Changes to a nanobody designed against a DUF4180 protein

The target was a DUF4180 domain-containing protein from a Pseudomonadota bacterium.

Target sequence: MIVYSLNGERVAEIVAQGAPLDSDRDVSELIAEARGSNAQWVVIPAERLSKDFFRLAATAGGFIEKFVRHKLRLAILGDVEAPAALSEKSVVFLRDSNELYARLGSVK

Starting nanobody, numbered sequentially along the chain: QVQLVESGGGLVQPGGRLRLSCAASGFTSPIHLVQWYRQSPGTERELVAAIFIPPGGTDYGDSVKGRFTISRDNAKTTVYLEMNSLKPEDTATYYCSAVLNSRQYWGRGTQVTVSS

Predicted complex (target, then binder):
Amino acid sequence: MIVYSLNGERVAEIVAQGAPLDSDRDVSELIAEARGSNAQWVVIPAERLSKDFFRLAATAGGFIEKFVRHKLRLAILGDVEAPAALSEKSVVFLRDSNELYARLGSVK
Amino acid sequence: QVQLVESGGGLVQPGGRLRLSCAASGFTSPIHLVQWYRQSPGTERELVAAIFIPPGGTDYGDSVKGRFTISRDNAKTTVYLEMNSLKPEDTATYYCSAVLNSRQYWGRGTQVTVSS
């Protein structure tokens, strides 16, 4: 986990190396670590998610809800197919690090 | 093949100055983030400063704000940490870290000792 502050917001960026995040335990451990770092944002690289992860809106919604419940903002970094039904209010899709810096560096 | 090499550490009196350098080589893609961390024996590694590449925004740990400055040589892959008004509490091993595609790379560290 890579921790930094960007315009006064603390970010926890998940390292790309590792097993897919495909269980409630994986997500719970990640959230606990992010909270222990006082993060306000969690950035997950797309390669840590299964190719079809966002294909089923109910599955993706449950994943996103866990972050919302813990008051963590969620961003996905890289190329993913996301259904239009996923609200940009609940998750941010970022193509690359330039978008990451621009979006998370913006004043609310 | 990827290497980060820190230099510029040493012994300095309280109130003194040091400039650390982090030289990066062997990277095949642009680095997105360079950070300085420090660690004293028996403590957890602490984030000191960060610089984003591009567009070059910076950030600092609360304990070093106003005293330390992170910067980059525009023509080189070298990142600097300028440390002013050094205190005994700044004594630590300082590590350079580079982030590329959410992958984190580390240098071997350089020792900074602030003592009378």
């Amino acid at each position: 986990m890579i921790v930094y502050s960007l315009n006064g917001e603390r970010v926890a960026e998940i390292v790309a190396q590792g097993a897919p995040l495909d269980s409630d335990r994986d997500v719970s451990e990640l959230i606990a670590e992010a909270r222990g770092s006082n993060a306000q944002w969690v950035v997950i690289p797309a390669e840590r998610l299964s190719k079809d992860f966002f294909r089923l809106a109910a599955t993706a919604g449950g994943f996103i809800e866990k972050f919302v419940r813990h008051k963590l903002r969620l961003a996905i970094l890289g190329d993913v197919e996301a259904p239009a039904a996923l609200s940009e209010k609940s998750v941010v899709f970022l193509r690359d690090s330039n978008e990451l810096y621009a979006r998370l560096g913006s004043v609310k | 093949q990827v290497q980060l090499v820190e230099s510029g550490g040493g012994l300095v009196q309280p109130g003194g100055r040091l400039r650390l350098s982090c030289a990066a080589s062997g990277f095949t893609s642009p680095i997105h983030l360079v950070q300085w961390y420090r660690q004293s024996p028996g403590t957890e590694r602490e984030l000191v400063a960060a610089i984003f590449i591009p567009p070059g925004g910076t950030d600092y740990g609360d304990s070093v704000k106003g005293r330390f400055t992170i910067s980059r040589d525009n023509a080189k892959t070298t990142v600097y940490l300028e440390m002013n008004s050094l205190k005994p509490e700044d004594t630590a091993t300082y590590y350079c870290s580079a982030v590329l595609n959410s992958r984190q790379y580390w240098g071997r560290g350089t020792q900074v000792t602030v003592s009378s």

All structures and changes in binding came from a prediction model, and none was measured in the lab.

1. With L33W applied to the binder, binding was predicted to go down sharply. Leu33, in CDR1, had rested against the target's Tyr4, on a strand. With tryptophan there, the model could not place the nanobody with confidence, perhaps because the large indole ring did not fit the space that leucine had filled.

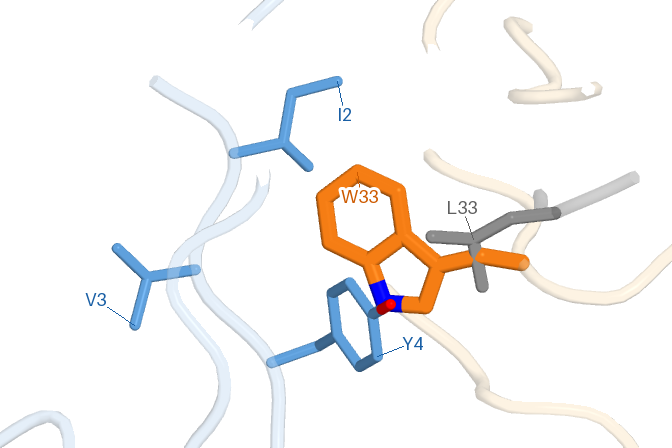
L33W beside target Ile2, Val3 and Tyr4, with the old side chain in gray, the new one in orange and target residues in blue. Dashes in these pictures mark polar contacts in a single prediction; a bond that most other predictions lack is treated as absent in the text.

2. For V99W, the model expected binding to fall steeply. Val99, in CDR3, had made a hydrophobic contact with the target's Ile2. The mutant gave no reliable complex to inspect, but too much bulk against the target's strand was a plausible cause.

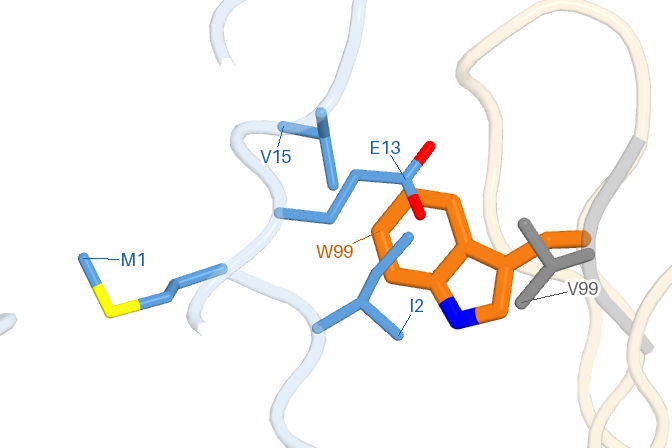
V99W laid onto the earlier design's pose, near target Met1, Ile2, Glu13 and Val15.

3. In this model, S102N appeared to leave the binder far worse at binding the target. Ser102, in CDR3, had hydrogen-bonded to the target's Glu13, paired backbones with Ala16 and touched Pro45. Asparagine is also polar, yet the mutant found no convincing placement, suggesting that its longer amide could not stand in for the hydroxyl.

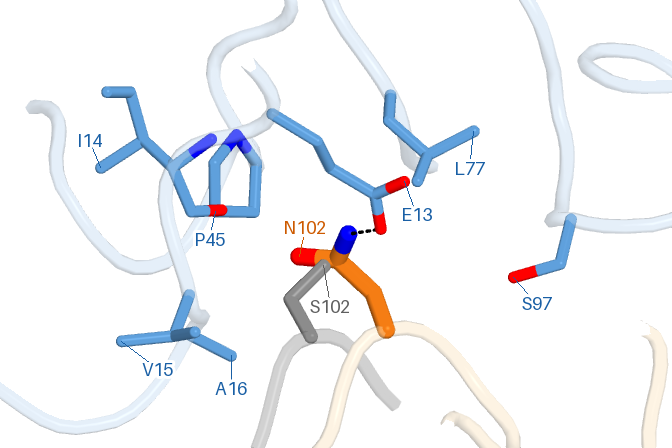
S102N among target residues including Glu13, Ala16 and Pro45.

4. When H32Y was applied, predicted binding went up. His32, in CDR1, had touched and hydrogen-bonded to the target's Ser97. Tyrosine stayed against Ser97, reached Leu100 in the same helix and hydrogen-bonded to Glu13 instead. Its longer aromatic side chain probably bridged the target's helix and strands better. This mutant became the best design so far.

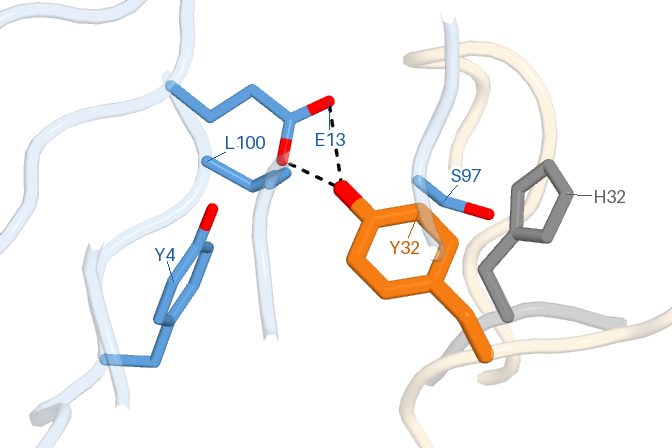
H32Y with target Tyr4, Glu13, Ser97 and Leu100.

5. For F52V+V99F, the model expected binding to fall below that of the H32Y design. In CDR2, Val52 still met the target's Tyr4, Leu6 and Tyr101, while the binder's Phe99 reached beyond target Ile2 to Glu13 and Val15. However, the nanobody shifted, losing the hydrogen bonds from its Tyr32 to Glu13 and from its Gln35 to the Val3 backbone. Either change could have caused the shift.

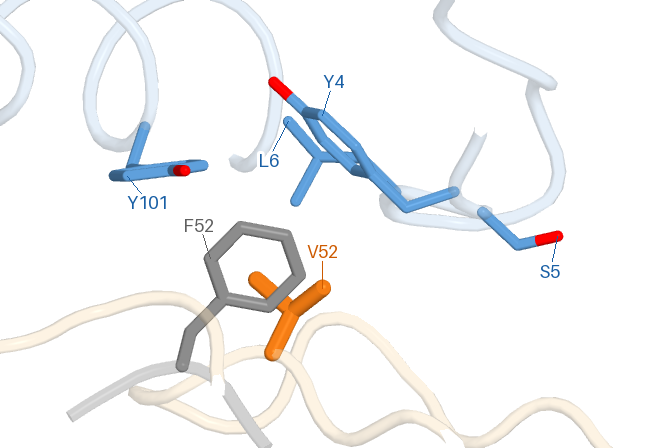
F52V with target Tyr4, Ser5, Leu6 and Tyr101.

6. L33P+R103S appeared to leave the modelled binder much worse at binding. The changes removed the leucine beside target Tyr4 and the CDR3 arginine that had touched target Ala16 and formed a salt bridge with Glu47. No trustworthy complex emerged. A backbone strained by proline, the missing charge or both could have been responsible.

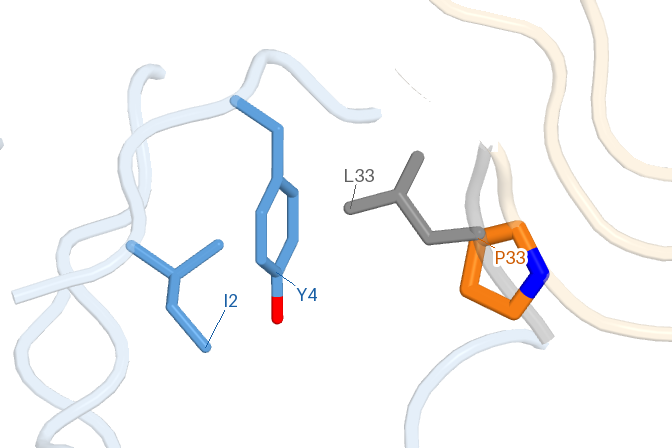
L33P laid onto the earlier design's pose, near target Ile2 and Tyr4.

7. With Y32R+S102W, binding was predicted to go far down. The binder's Arg32 formed a salt bridge with target Glu13 but gave up Leu100. Its Trp102 kept the backbone bond to target Ala16 and lay against Leu77, Asp96 and Ser97, no longer engaging Glu13 or Pro45. The new contacts apparently did not repay the lost ones, though neither change was tested alone.

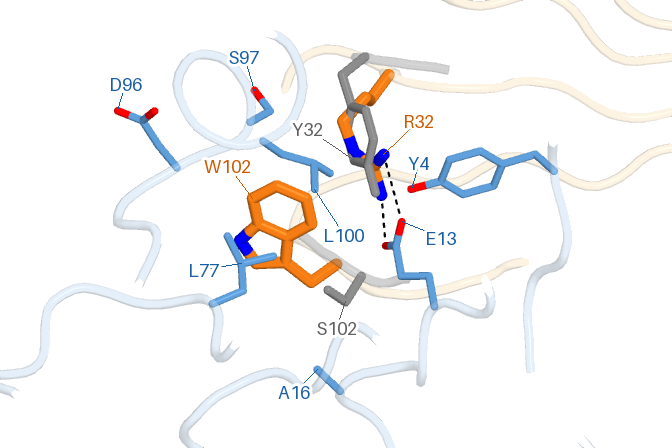
Y32R+S102W with target residues including Glu13, Ala16, Leu77 and Ser97.

8. For S102G, the model expected a large fall in binding. Glycine preserved the backbone bond to target Ala16 but lost the hydrogen bond to Glu13 and the close fit against Glu13, Ala16 and Pro45. This single change pointed to the serine side chain itself, since backbone pairing alone seemed insufficient.

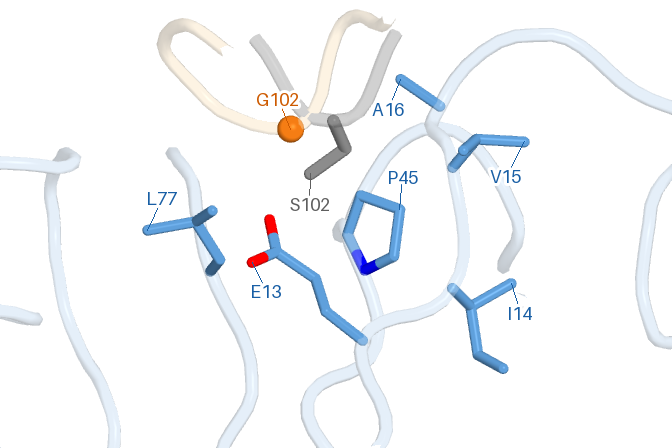
S102G with target residues including Glu13, Ala16 and Pro45.

9. In this model, Y32D+S102T appeared to weaken binding greatly. The binder's Asp32 touched target Ser97 and Tyr101, and its Thr102 met Pro45 and Leu77 while keeping the Ala16 backbone bond. Neither hydrogen-bonded to target Glu13. Aspartate may have been repelled by that glutamate, and threonine's extra methyl may have misdirected its hydroxyl, but the effects could not be separated.

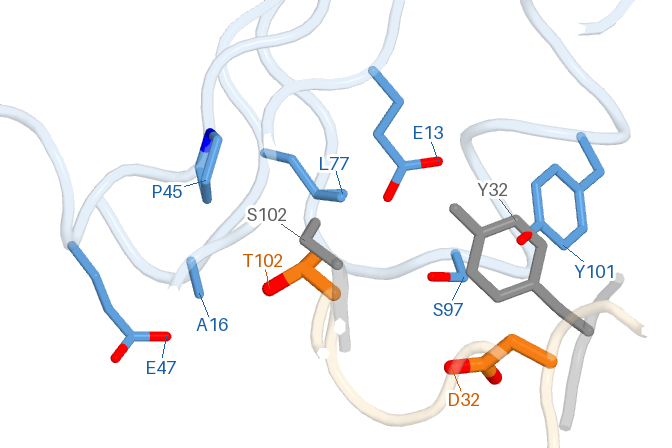
Y32D+S102T with target residues including Glu13, Pro45, Leu77 and Tyr101.

10. With G56S applied, predicted binding went up. Neither glycine nor serine at this CDR2 position held a steady contact with the target, and the binder's Tyr32 lost touch with target Leu100, so the contacts did not explain the gain. H32Y+G56S was carried forward as the best design so far.

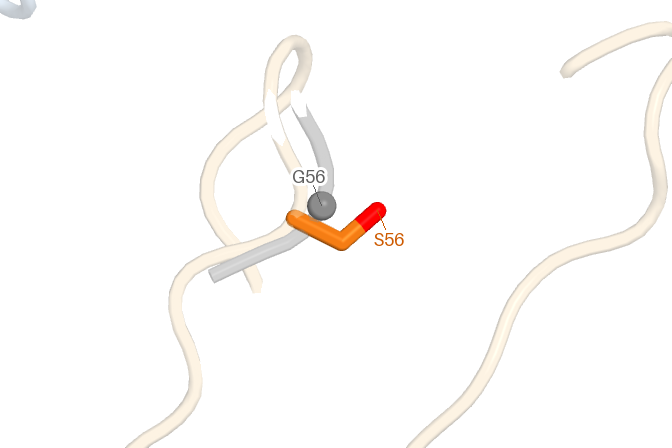
G56S, with no target residue close enough to be drawn.

11. For P54V, the model expected binding to fall sharply. Both proline and valine at this CDR2 position only grazed the target's Tyr101. The losses lay elsewhere: binder Tyr32, Phe52 and Ser102 no longer pressed against target Glu13, Leu100 and Ala16, respectively. Replacing this proline alone may have reshaped the loop and loosened the wider interface.

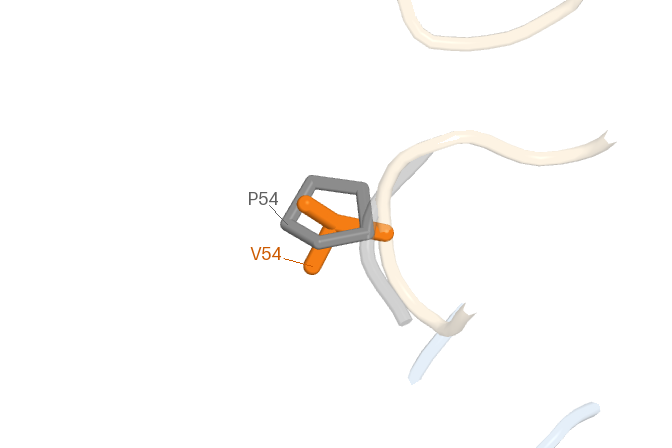
P54V, with no target residue near enough to appear.

12. P54I+N101E appeared to leave the modelled binder far worse at binding. Ile54 only brushed target Asn98. In CDR3, Glu101 kept asparagine's faint contact with target Ala16 and came near Glu47, where like charges may have repelled. Binder Phe52 and Ser102 loosened as they had with P54V, so the change at position 54 was also suspect.

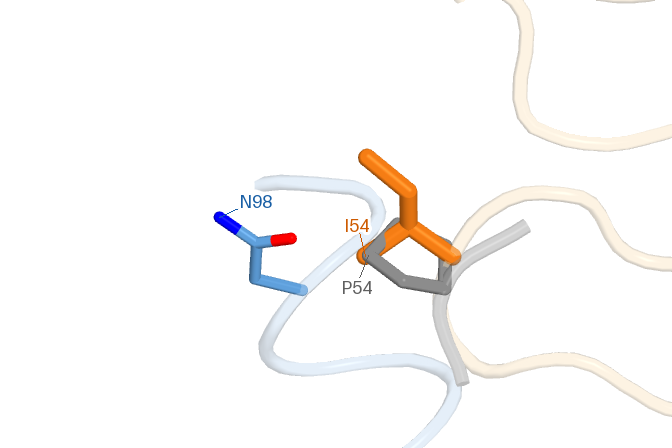
P54I beside target Asn98.

13. When S102I was applied, predicted binding went down steeply. The model could not settle on a bound arrangement. Isoleucine is bulkier than serine and has no hydroxyl to offer target Glu13, which supported the inference that this site needed a very small hydrogen-bond donor.

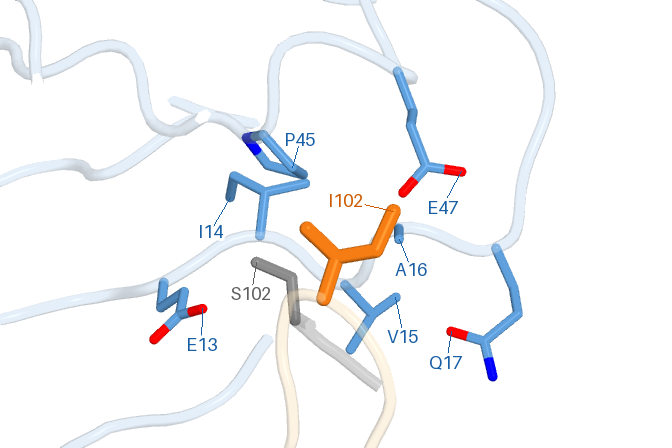
S102I laid onto the earlier design's pose, near target Glu13, Ala16 and Pro45.

14. For P55K+D59P, the model expected binding to fall a long way. In CDR2, Pro55 had rested on target Tyr101, whereas lysine merely skimmed Asn7. The binder's Asp59 had hydrogen-bonded to target Ser5, and proline made no lasting contact. Binder Asn101 gained hydrogen bonds to target Ser97, but Tyr32 lost its bond to Glu13. Either change could have driven the decline.

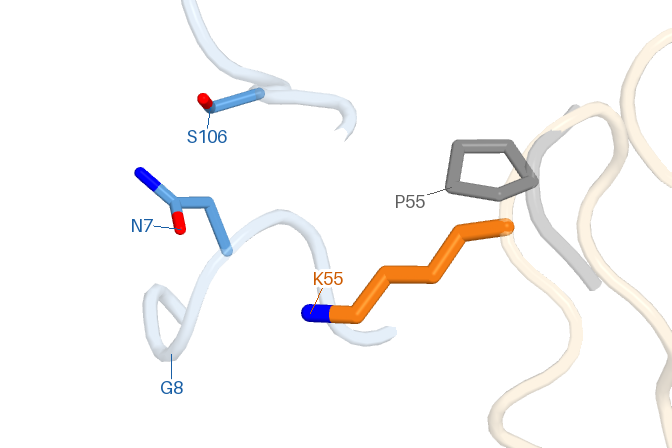
P55K with the old binder laid onto the new pose, near target Asn7, Gly8 and Ser106.

15. In this model, Y32N appeared to leave the binder worse at binding the target. Asparagine touched target Ser97 and Tyr101 and hydrogen-bonded to Asn98, all on the helix, but no longer reached Glu13. Binder Phe52 also lost target Leu100 and Tyr101, and Asp59 its bond to Ser5. The shorter side chain seemed unable to span helix and strand as tyrosine had.

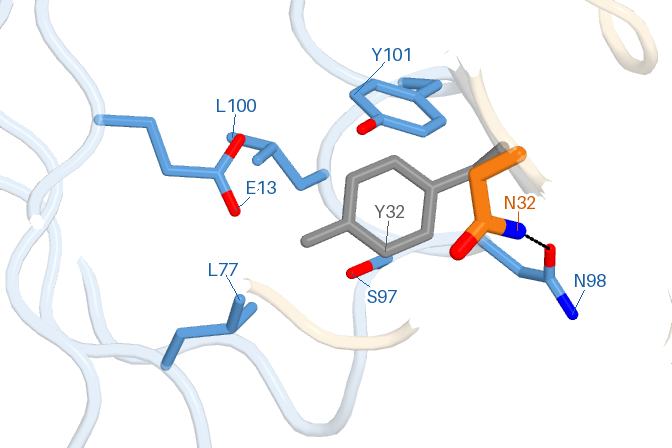
Y32N with target residues including Glu13, Ser97, Asn98 and Tyr101.

16. With F52A+D59G, binding was predicted to drop heavily. The binder's Phe52 had covered target Tyr4, Leu6, Leu100 and Tyr101, of which alanine retained only Tyr101. Glycine gave up the hydrogen bond to target Ser5. The nanobody shifted, and its Tyr32 left target Glu13. Trimming both side chains probably removed much of CDR2's hold, though their separate shares were unknown.

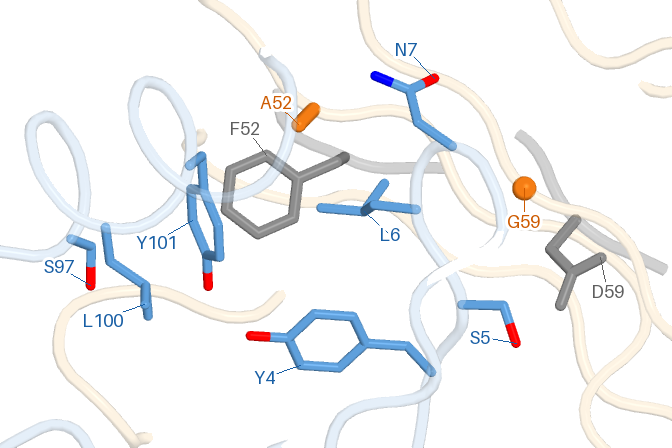
F52A+D59G with target residues including Tyr4, Ser5, Leu6 and Tyr101.

17. For P54V+P55G, the model expected binding to rise. Val54 now sat against target Asn98 and Tyr101, while Gly55 only grazed Tyr101. The binder's Tyr32 moved its hydrogen bond from target Glu13 to Tyr4 and regained Leu100, which binder Phe52 released. Because P54V alone had fared far worse, a flexible glycine next door probably let the valine reach the helix. P55G was not tested alone, and both changes were kept.

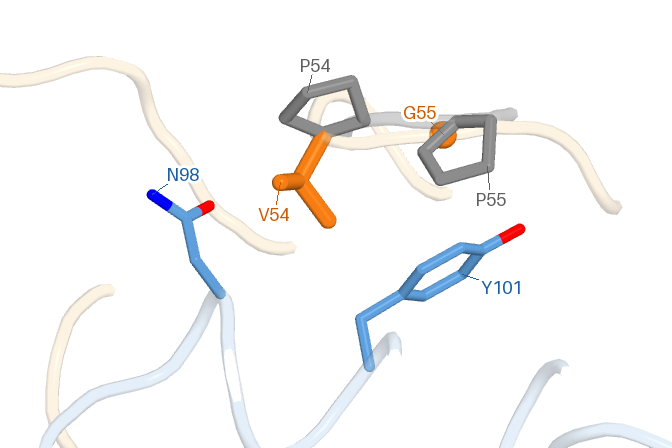
P54V+P55G with target Asn98 and Tyr101.

The best design overall was H32Y+P54V+P55G+G56S. Its interface was modelled with confidence, and it was predicted to bind far better than the starting nanobody.

Final sequence: QVQLVESGGGLVQPGGRLRLSCAASGFTSPIYLVQWYRQSPGTERELVAAIFIVGSGTDYGDSVKGRFTISRDNAKTTVYLEMNSLKPEDTATYYCSAVLNSRQYWGRGTQVTVSS

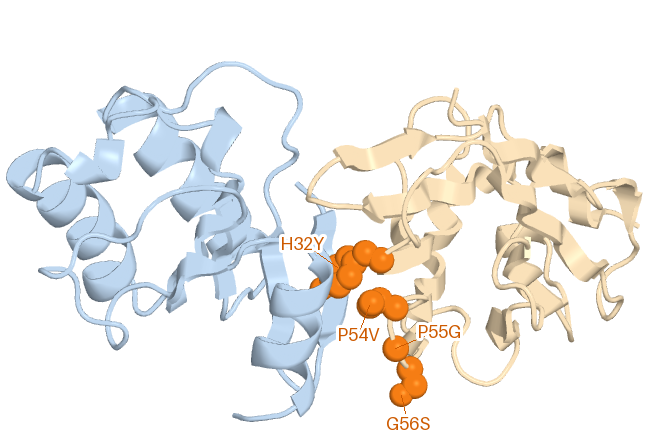
The whole final complex, with the target in pale blue, the binder in pale orange and the side chains that differ from the start as orange spheres.

The predictions favored a binder that engaged both the target's N-terminal strands and its helix from Ser97 to Tyr101. Aromatic side chains at binder positions 32 and 52 spanned the two surfaces. Tyrosine did best at 32, where its hydroxyl could bond to either target Glu13 or Tyr4. At 52, phenylalanine covered target Tyr4, Leu6 and Tyr101, although smaller residues were tried only alongside other changes. Along the first strand, the model preferred modest aliphatic side chains, with binder Leu33 on target Tyr4 and Val99 on Ile2, while Gln35 hydrogen-bonded to the target's backbone.

In CDR3, the clearest preference was for serine at 102, small enough to fit beside target Pro45 while bonding to Glu13. Every mutant that replaced it fared far worse. In the final design it was flanked by Asn101, hydrogen-bonded to target Ser97, and Arg103, whose positive charge paired with target Glu47. In CDR2, the predictions favored Val54 together with Gly55, as well as Ser56, whose backbone ultimately bonded to target Tyr101.

The predictions argued against tryptophan at binder positions 33 and 99, and against valine at 54 while Pro55 remained. Less firmly, because the evidence came from paired changes, they also disfavored proline at 33 or 59, removing Arg103 or Asp59, and placing acidic side chains near the target's Glu13 or Glu47.